# Tuning a helical minibinder against a PadR protein

The target was a PadR N-terminal domain-containing transcription regulator from Bacteroidota. Its site combined a helical surface with nearby loops and a strand, and the binder was a 70-residue helical miniprotein. All structures and binding outcomes here were computed, not measured.

Target sequence: MKNLGNLEETVLLLVMIMDEPYGYAIADEYMAQTGQQISISAIHTVLMRLEKKGLIETKMDGATESRGGRRKKVCIATPSGKAIIQSLKENRMKLWSQVQGL

Starting binder: SQAEDDAEFGLMLDEIFWRVMDNPDSRQEVLDRRYEELLAKAKSAKQRRELDQSYREIQQLIREMRAEAQ

Folding the sequences together gives this model.
């Protein structure tokens, strides 16, 4: 199983949560969900690493966007990406169940 | 509005990354060209900082990919 850093896991989850996950929007959502600052370039670096690992794919959105007229590269979790998230969830739930005093 | 300007600049930053990755034989040249284009379009210190950080991070990535290919 491929190892996933905390940021990679969070970004992959955001890709699975969001309706239209593209770089800038993922950065905004990350900051909204976590309260932590992140750069657009840091998000892109993570997305590229996830794609290299086969955990996401990208698809270009159409050219007929209303404002700005720019295409968006939208991210989609692959079956491998979904499987790793499920495995990490199971492993974390197992550890959390052993934590006392919360 | 400022929020619309930042979102549009964000899409331009997204595009630098894609174009660099989509042009493996000319990554540094594409990065440098897009950097100069966006530097001319940046309207705030925040946008310039985001652009500069993107440049540094993408350039580091290009160097890492060259090292892996050798």
């Amino acid at each position: 199983m491929k190892n996933l850093g905390n940021l990679e896991e969070t970004v992959l989850l955001l890709v699975m949560i969001m309706d239209e996950p593209y770089g800038y929007a993922i950065a905004d959502e990350y900051m909204a969900q976590t309260g932590q600052q992140i750069s657009i370039s840091a998000i892109h670096t993570v997305l590229m690493r996830l794609e290299k690992k086969g955990l996401i794919e990208t698809k270009m959105d159409g050219a007929t966007e209303s404002r700005g007229g720019r295409r968006k590269k939208v991210c989609i979790a692959t079956p491998s990406g979904k499987a790793i998230i499920q495995s990490l969830k199971e492993n974390r739930m197992k550890l959390w169940s052993q934590v006392q005093g919360l | 509005s400022q929020a619309e300007d930042d979102a549009e600049f964000g899409l331009m930053l997204d595009e630098i990354f894609w174009r660099v990755m989509d042009n493996p034989d000319s990554r540094q040249e594409v990065l440098d060209r897009r950097y100069e284009e966006l530097l001319a379009k940046a309207k705030s210190a925040k946008q310039r900082r985001e652009l500069d950080q993107s440049y540094r991070e993408i350039q580091q990535l290009i160097r890492e990919m060259r090292a892996e290919a050798q």

Each round changed the parent, meaning the best binder so far.

## Round 1: F17Q

F17, in the binder's first helix, rested against target H44 and M48. Think of F17Q as a large downgrade to predicted binding. The variant could not be placed reliably and was dropped; polar glutamine probably could not replace the ring's packing.

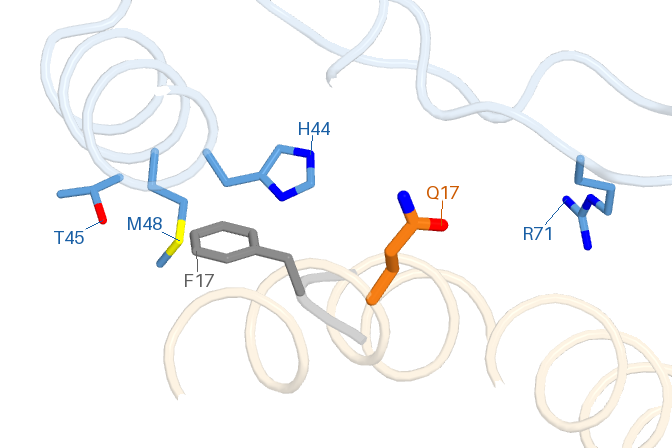
F17Q near target H44, T45, M48 and R71, with the old side chain gray, the new one orange and target residues blue. In every panel, a dashed line is a polar contact in that particular model; the discussion ignores those that don't recur across predictions.

## Round 2: L61A

Binder L61, in helix 3, touched target M48. The computed verdict on L61A was inconsequential, so the parent stayed. Alanine still reached M48, and binder W18 gained contact with target L47 and T58, suggesting that leucine's bulk was dispensable.

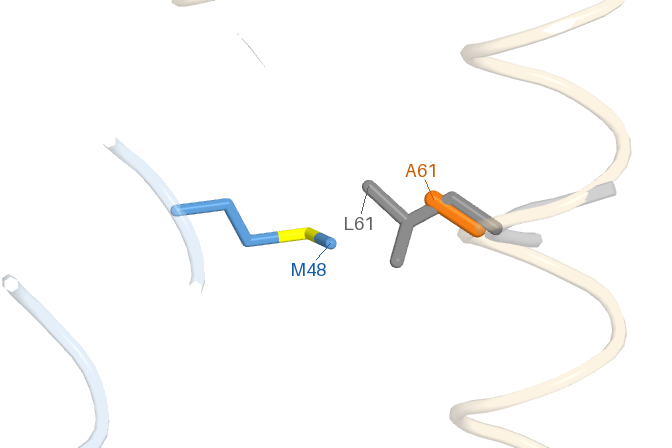
L61A beside target M48.

## Round 3: S54L

Binder S54, in helix 3, only grazed target S41. Had S54L gone ahead, it would have roughly matched the parent in predicted binding. Leucine lay against target I40 and S41, but this extra contact brought no evident benefit, and serine remained.

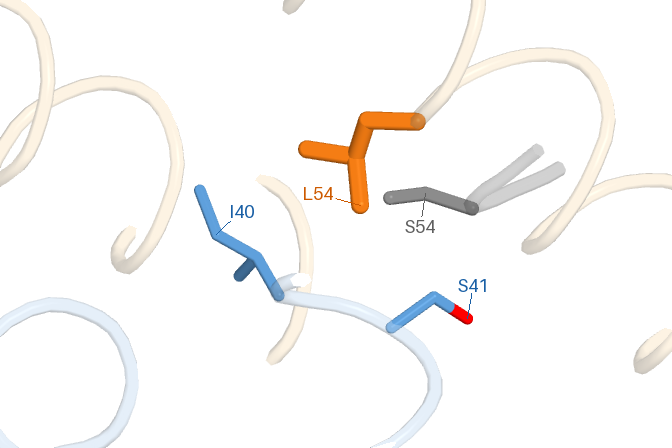
S54L beside target I40 and S41.

## Round 4: D6N

Binder D6, early in helix 1, brushed target Y24. According to the prediction, D6N made the binder no better or worse at holding the target, and it was not kept. Asparagine found no lasting partner, so this peripheral charge seemed to matter little.

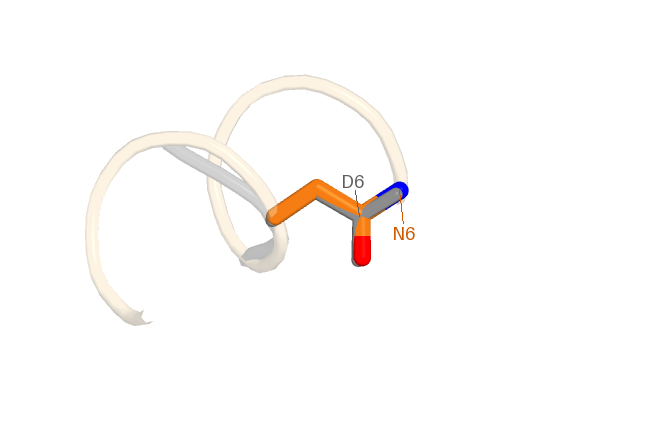
D6N, with the old binder overlaid on the new pose and no target residue near enough to draw.

## Round 5: D14Y and E50I

Binder D14, in helix 1, sat against target G23, Y24 and H44, hydrogen bonding to H44 and the Y24 backbone. Binder E50, in helix 3, skimmed target I40. According to the structural model, D14Y with E50I sharply decreased binding. No reliable complex emerged, and both were discarded. A bulky tyrosine may have disrupted the aspartate's hydrogen bonds, although the two changes were not separated.

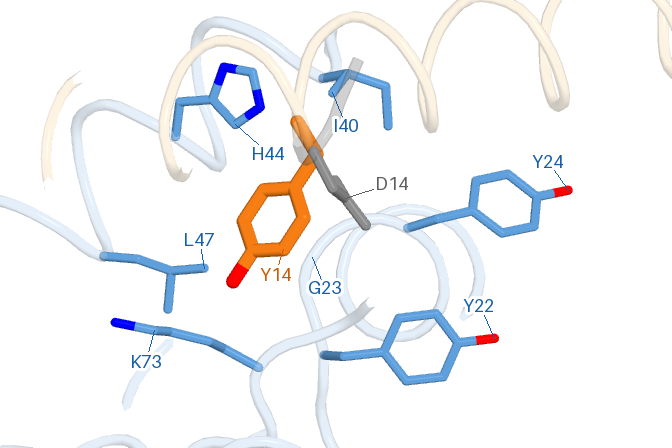
D14Y among target residues including G23, Y24 and H44.

## Round 6: A7E

Binder A7, in helix 1, leaned on target Y24. A7E can be thought of as an upgrade to predicted binding, and it entered the parent. Glutamate formed a hydrogen bond with target Y22 and a salt bridge with target K72. A longer polar side chain could plausibly reach surface that alanine could not, though this did not establish that its charge was responsible.

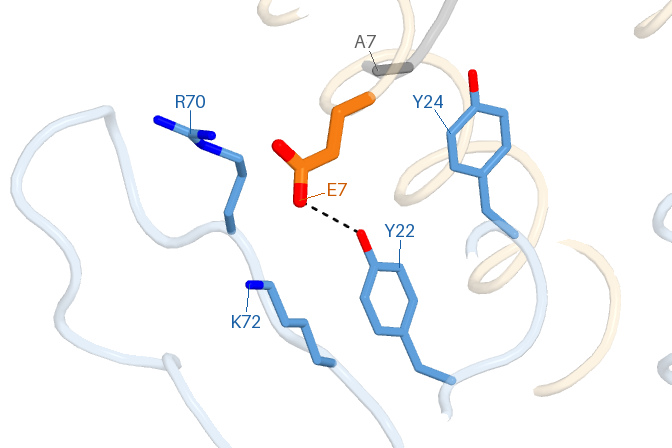
A7E near target Y22, Y24, R70 and K72.

## Round 7: D14M

D14M replaced the binder aspartate that hydrogen bonded to target H44 and the Y24 backbone. The computed verdict was strongly detrimental, with no dependable binding arrangement, so D14 stayed. Backbone amides at the start of a helix, where target Y24 lay, often welcome a short carboxylate. Methionine presumably could not fill that role.

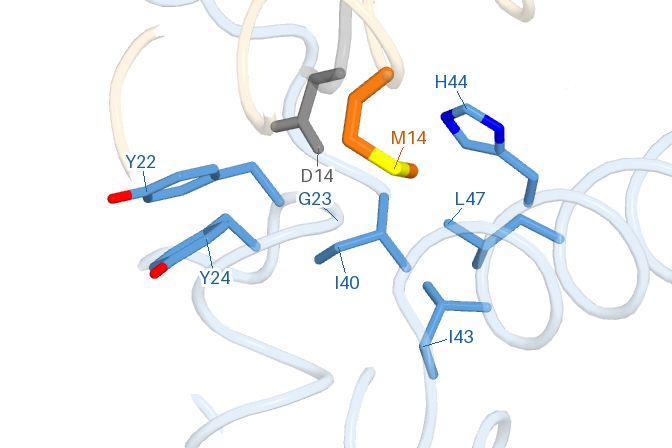
D14M among target residues including G23, Y24, I40 and H44.

## Round 8: E8Y and F17Q

In the parent's first helix, E8 contacted target R70, and F17 contacted target H44. Had E8Y and F17Q gone ahead, the parent would have been the far better predicted binder, so it was retained. The variant had no trustworthy placement. F17Q alone had been enough to cause such a loss, leaving the effect of E8Y unknown.

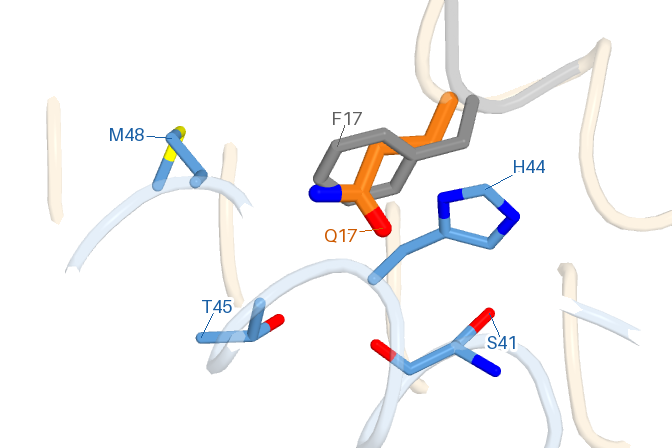
F17Q, overlaid on the earlier design's pose, near target S41, H44, T45 and M48.

## Round 9: E7K and A40K

Binder E7 engaged target Y22 and K72, while binder A40, in helix 2, had no regular target contact. According to the prediction, E7K with A40K left the hold on the target about the same, and neither was adopted. K7 put a positive charge near target K72, K40 stayed off the interface, and binder E57 gained a hydrogen bond to the backbone of target A42. Unless something compensated, the salt bridge at position 7 mattered less than its appearance suggested.

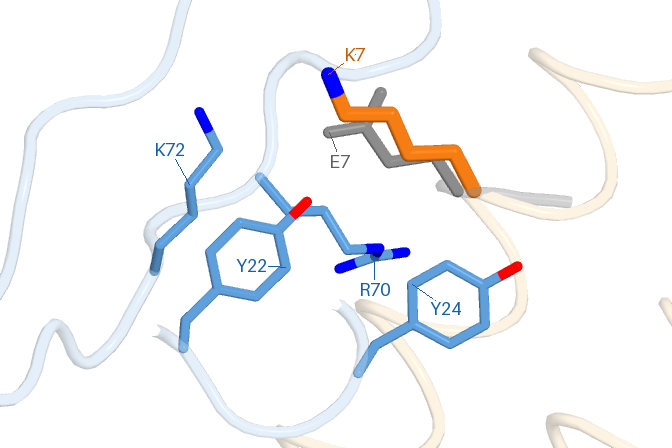
E7K near target Y22, Y24, R70 and K72.

## Round 10: Q28F and I58D

Binder Q28, in helix 2, lacked a consistent target partner, and I58, in helix 3, scarcely reached target S41. According to the structural model, Q28F with I58D increased binding, and both were carried forward. D58 hydrogen bonded to the hydroxyl-bearing S41, while F28 remained unengaged. Binder W18, L61 and M65 also gained packing against target L47, T45 and M48, respectively, although D14 and W18 each lost some packing elsewhere. The hydrogen bond offered a plausible explanation, but neither change could be credited alone.

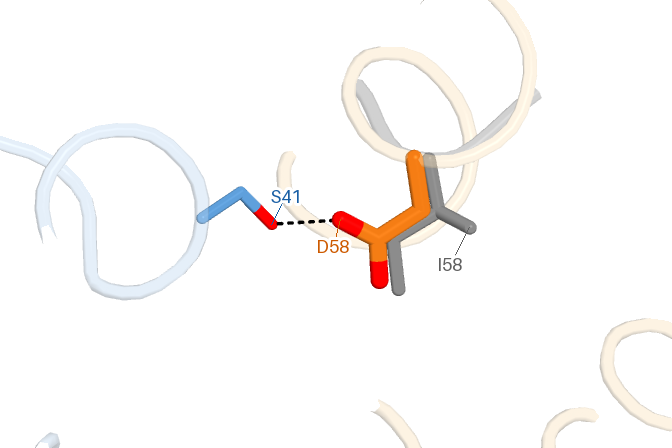
I58D beside target S41.

## Round 11: W18T and E57A

Binder W18, in helix 1, covered target L47 and K73. Binder E57, in helix 3, hydrogen bonded to target S39 and touched S41. Think of W18T with E57A as a severe downgrade to modelled binding; neither was kept. T18 reached only K73, A57 hardly met S41, and binder M65 lost target M48. Shortening both side chains probably loosened the interface, though each one's share was unresolved.

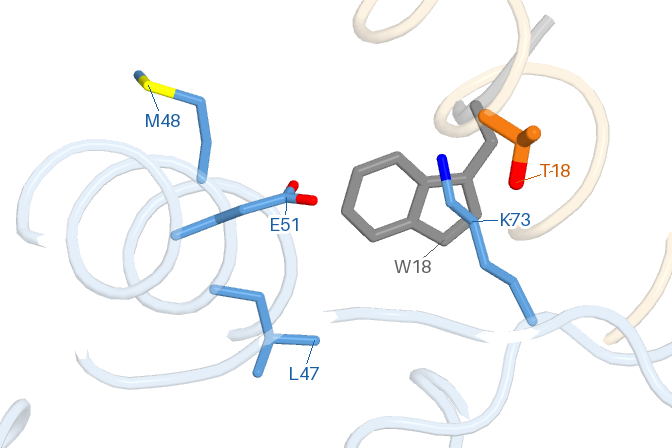
W18T near target L47, M48, E51 and K73.

## Round 12: F17V

F17V removed the binder ring that spanned target H44 and M48. The predicted verdict was highly detrimental, and phenylalanine stayed. Valine touched target I40, S41 and H44 but missed M48, while binder E7 lost its contacts with target Y22 and Y24. Together with F17Q, this suggested that the position needed a large, perhaps aromatic, group and that hydrophobicity alone was insufficient.

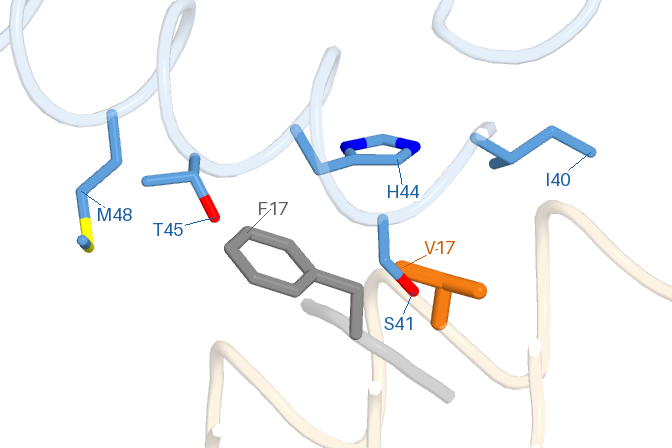
F17V near target I40, S41, H44, T45 and M48.

## Round 13: I16M

Binder I16, in helix 1, made no persistent contact with the target. With I16M in place, the parent was outperformed in predicted binding, and the variant succeeded it. Methionine made no persistent contact either, and binder S54 lost a hydrogen bond to target S41. The contacts did not explain the gain.

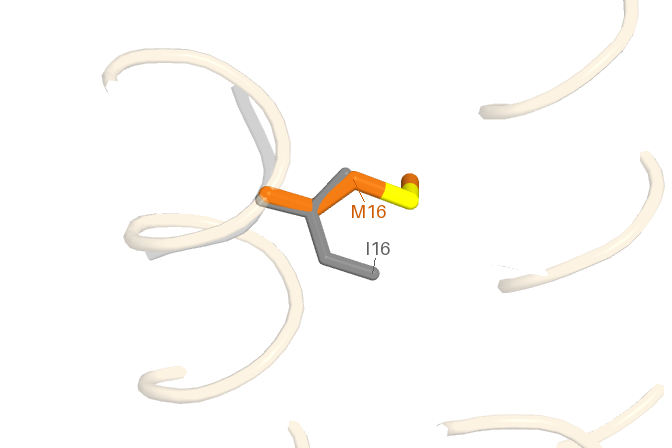
I16M, with no target residue near enough to draw.

## Round 14: D6I and E57Y

Binder D6 lightly touched target Y24, while binder E57 hydrogen bonded to target S39 and lay against S41. According to the prediction, D6I with E57Y made the binder much worse at holding the target, and the pair was dropped. I6 remained marginal, Y57 kept S41 but lost the S39 bond, and binder E7 disengaged from target Y22 and Y24. As in round 11, losing E57 was a likely cause, but it was never changed alone.

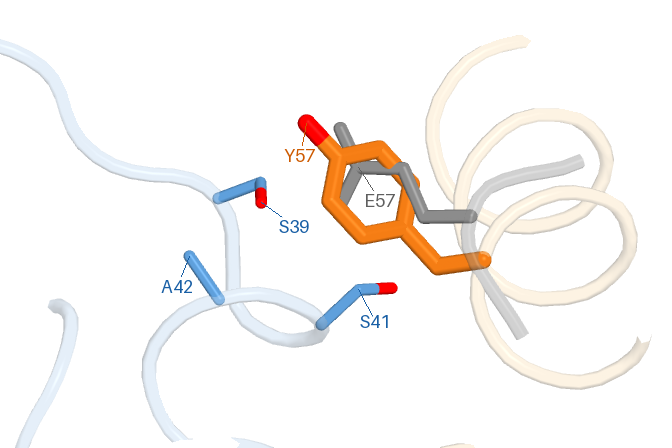
E57Y near target S39, S41 and A42.

## Round 15: E8R

Binder E8, in helix 1, formed a salt bridge with target R70. According to the structural model, E8R decreased binding, so the parent stood. Arginine placed a positive charge beside R70, and binder E15 lost its own bridge to that residue. Repulsion probably disturbed both pairings.

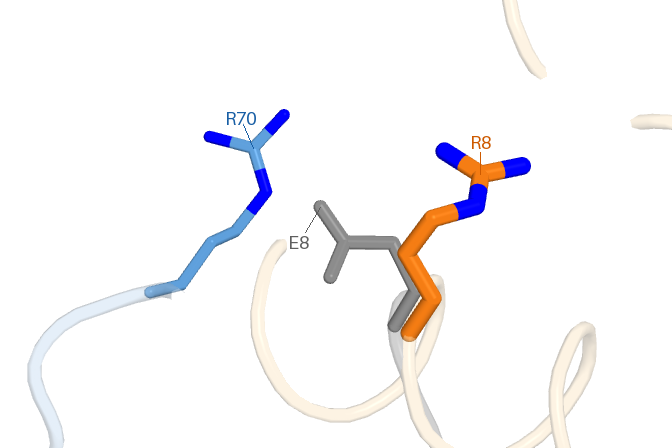
E8R beside target R70.

## Round 16: E8D

E8D shortened the same binder side chain that paired with target R70. Think of it as a neutral change for predicted binding; E8 was retained. Aspartate only just reached R70, suggesting that avoiding a positive charge mattered more than preserving this particular bridge.

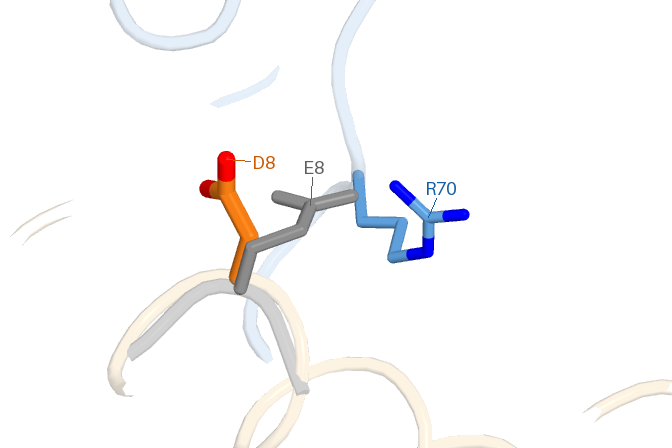
E8D beside target R70.

## The design with A7E, I16M, Q28F and I58D

The best design carried these four changes. It was predicted to bind far better than the starting binder, and its interface was modelled with confidence.

Final binder: SQAEDDEEFGLMLDEMFWRVMDNPDSRFEVLDRRYEELLAKAKSAKQRRELDQSYREDQQLIREMRAEAQ

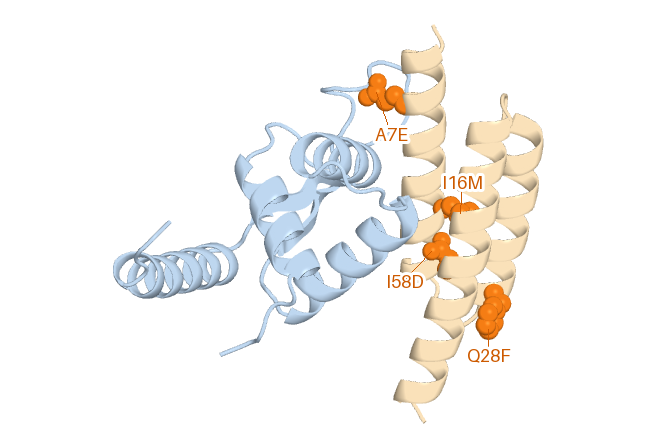
The final complex, with the target pale blue, the binder pale orange and the side chains that differ from the start as orange spheres.

## What the target wanted from a binder

The predictions favored two anchors on binder helix 1: an aspartate at 14, bonding to target H44 and the Y24 backbone, and a large aromatic at 17, covering target H44 and M48. Hydrophobic binder residues L11, L13, W18 and M21 packed around them, while acids at 8 and 15 faced target R70. At binder position 7, glutamate was preferred to alanine, although negative charge did not appear essential.

On helix 3, the favored design offered E57 and D58 as hydrogen bond acceptors for target S39 and S41. Support for these, as for binder W18 and F28, came only from paired changes. Methionine at 16 helped for no visible reason, whereas more bulk at 54 or less at 61 made little difference.

The predictions argued against hydrophobic replacements for binder D14, small or polar replacements for F17, trimming W18 and E57 together, and a positive charge at position 8 beside target R70.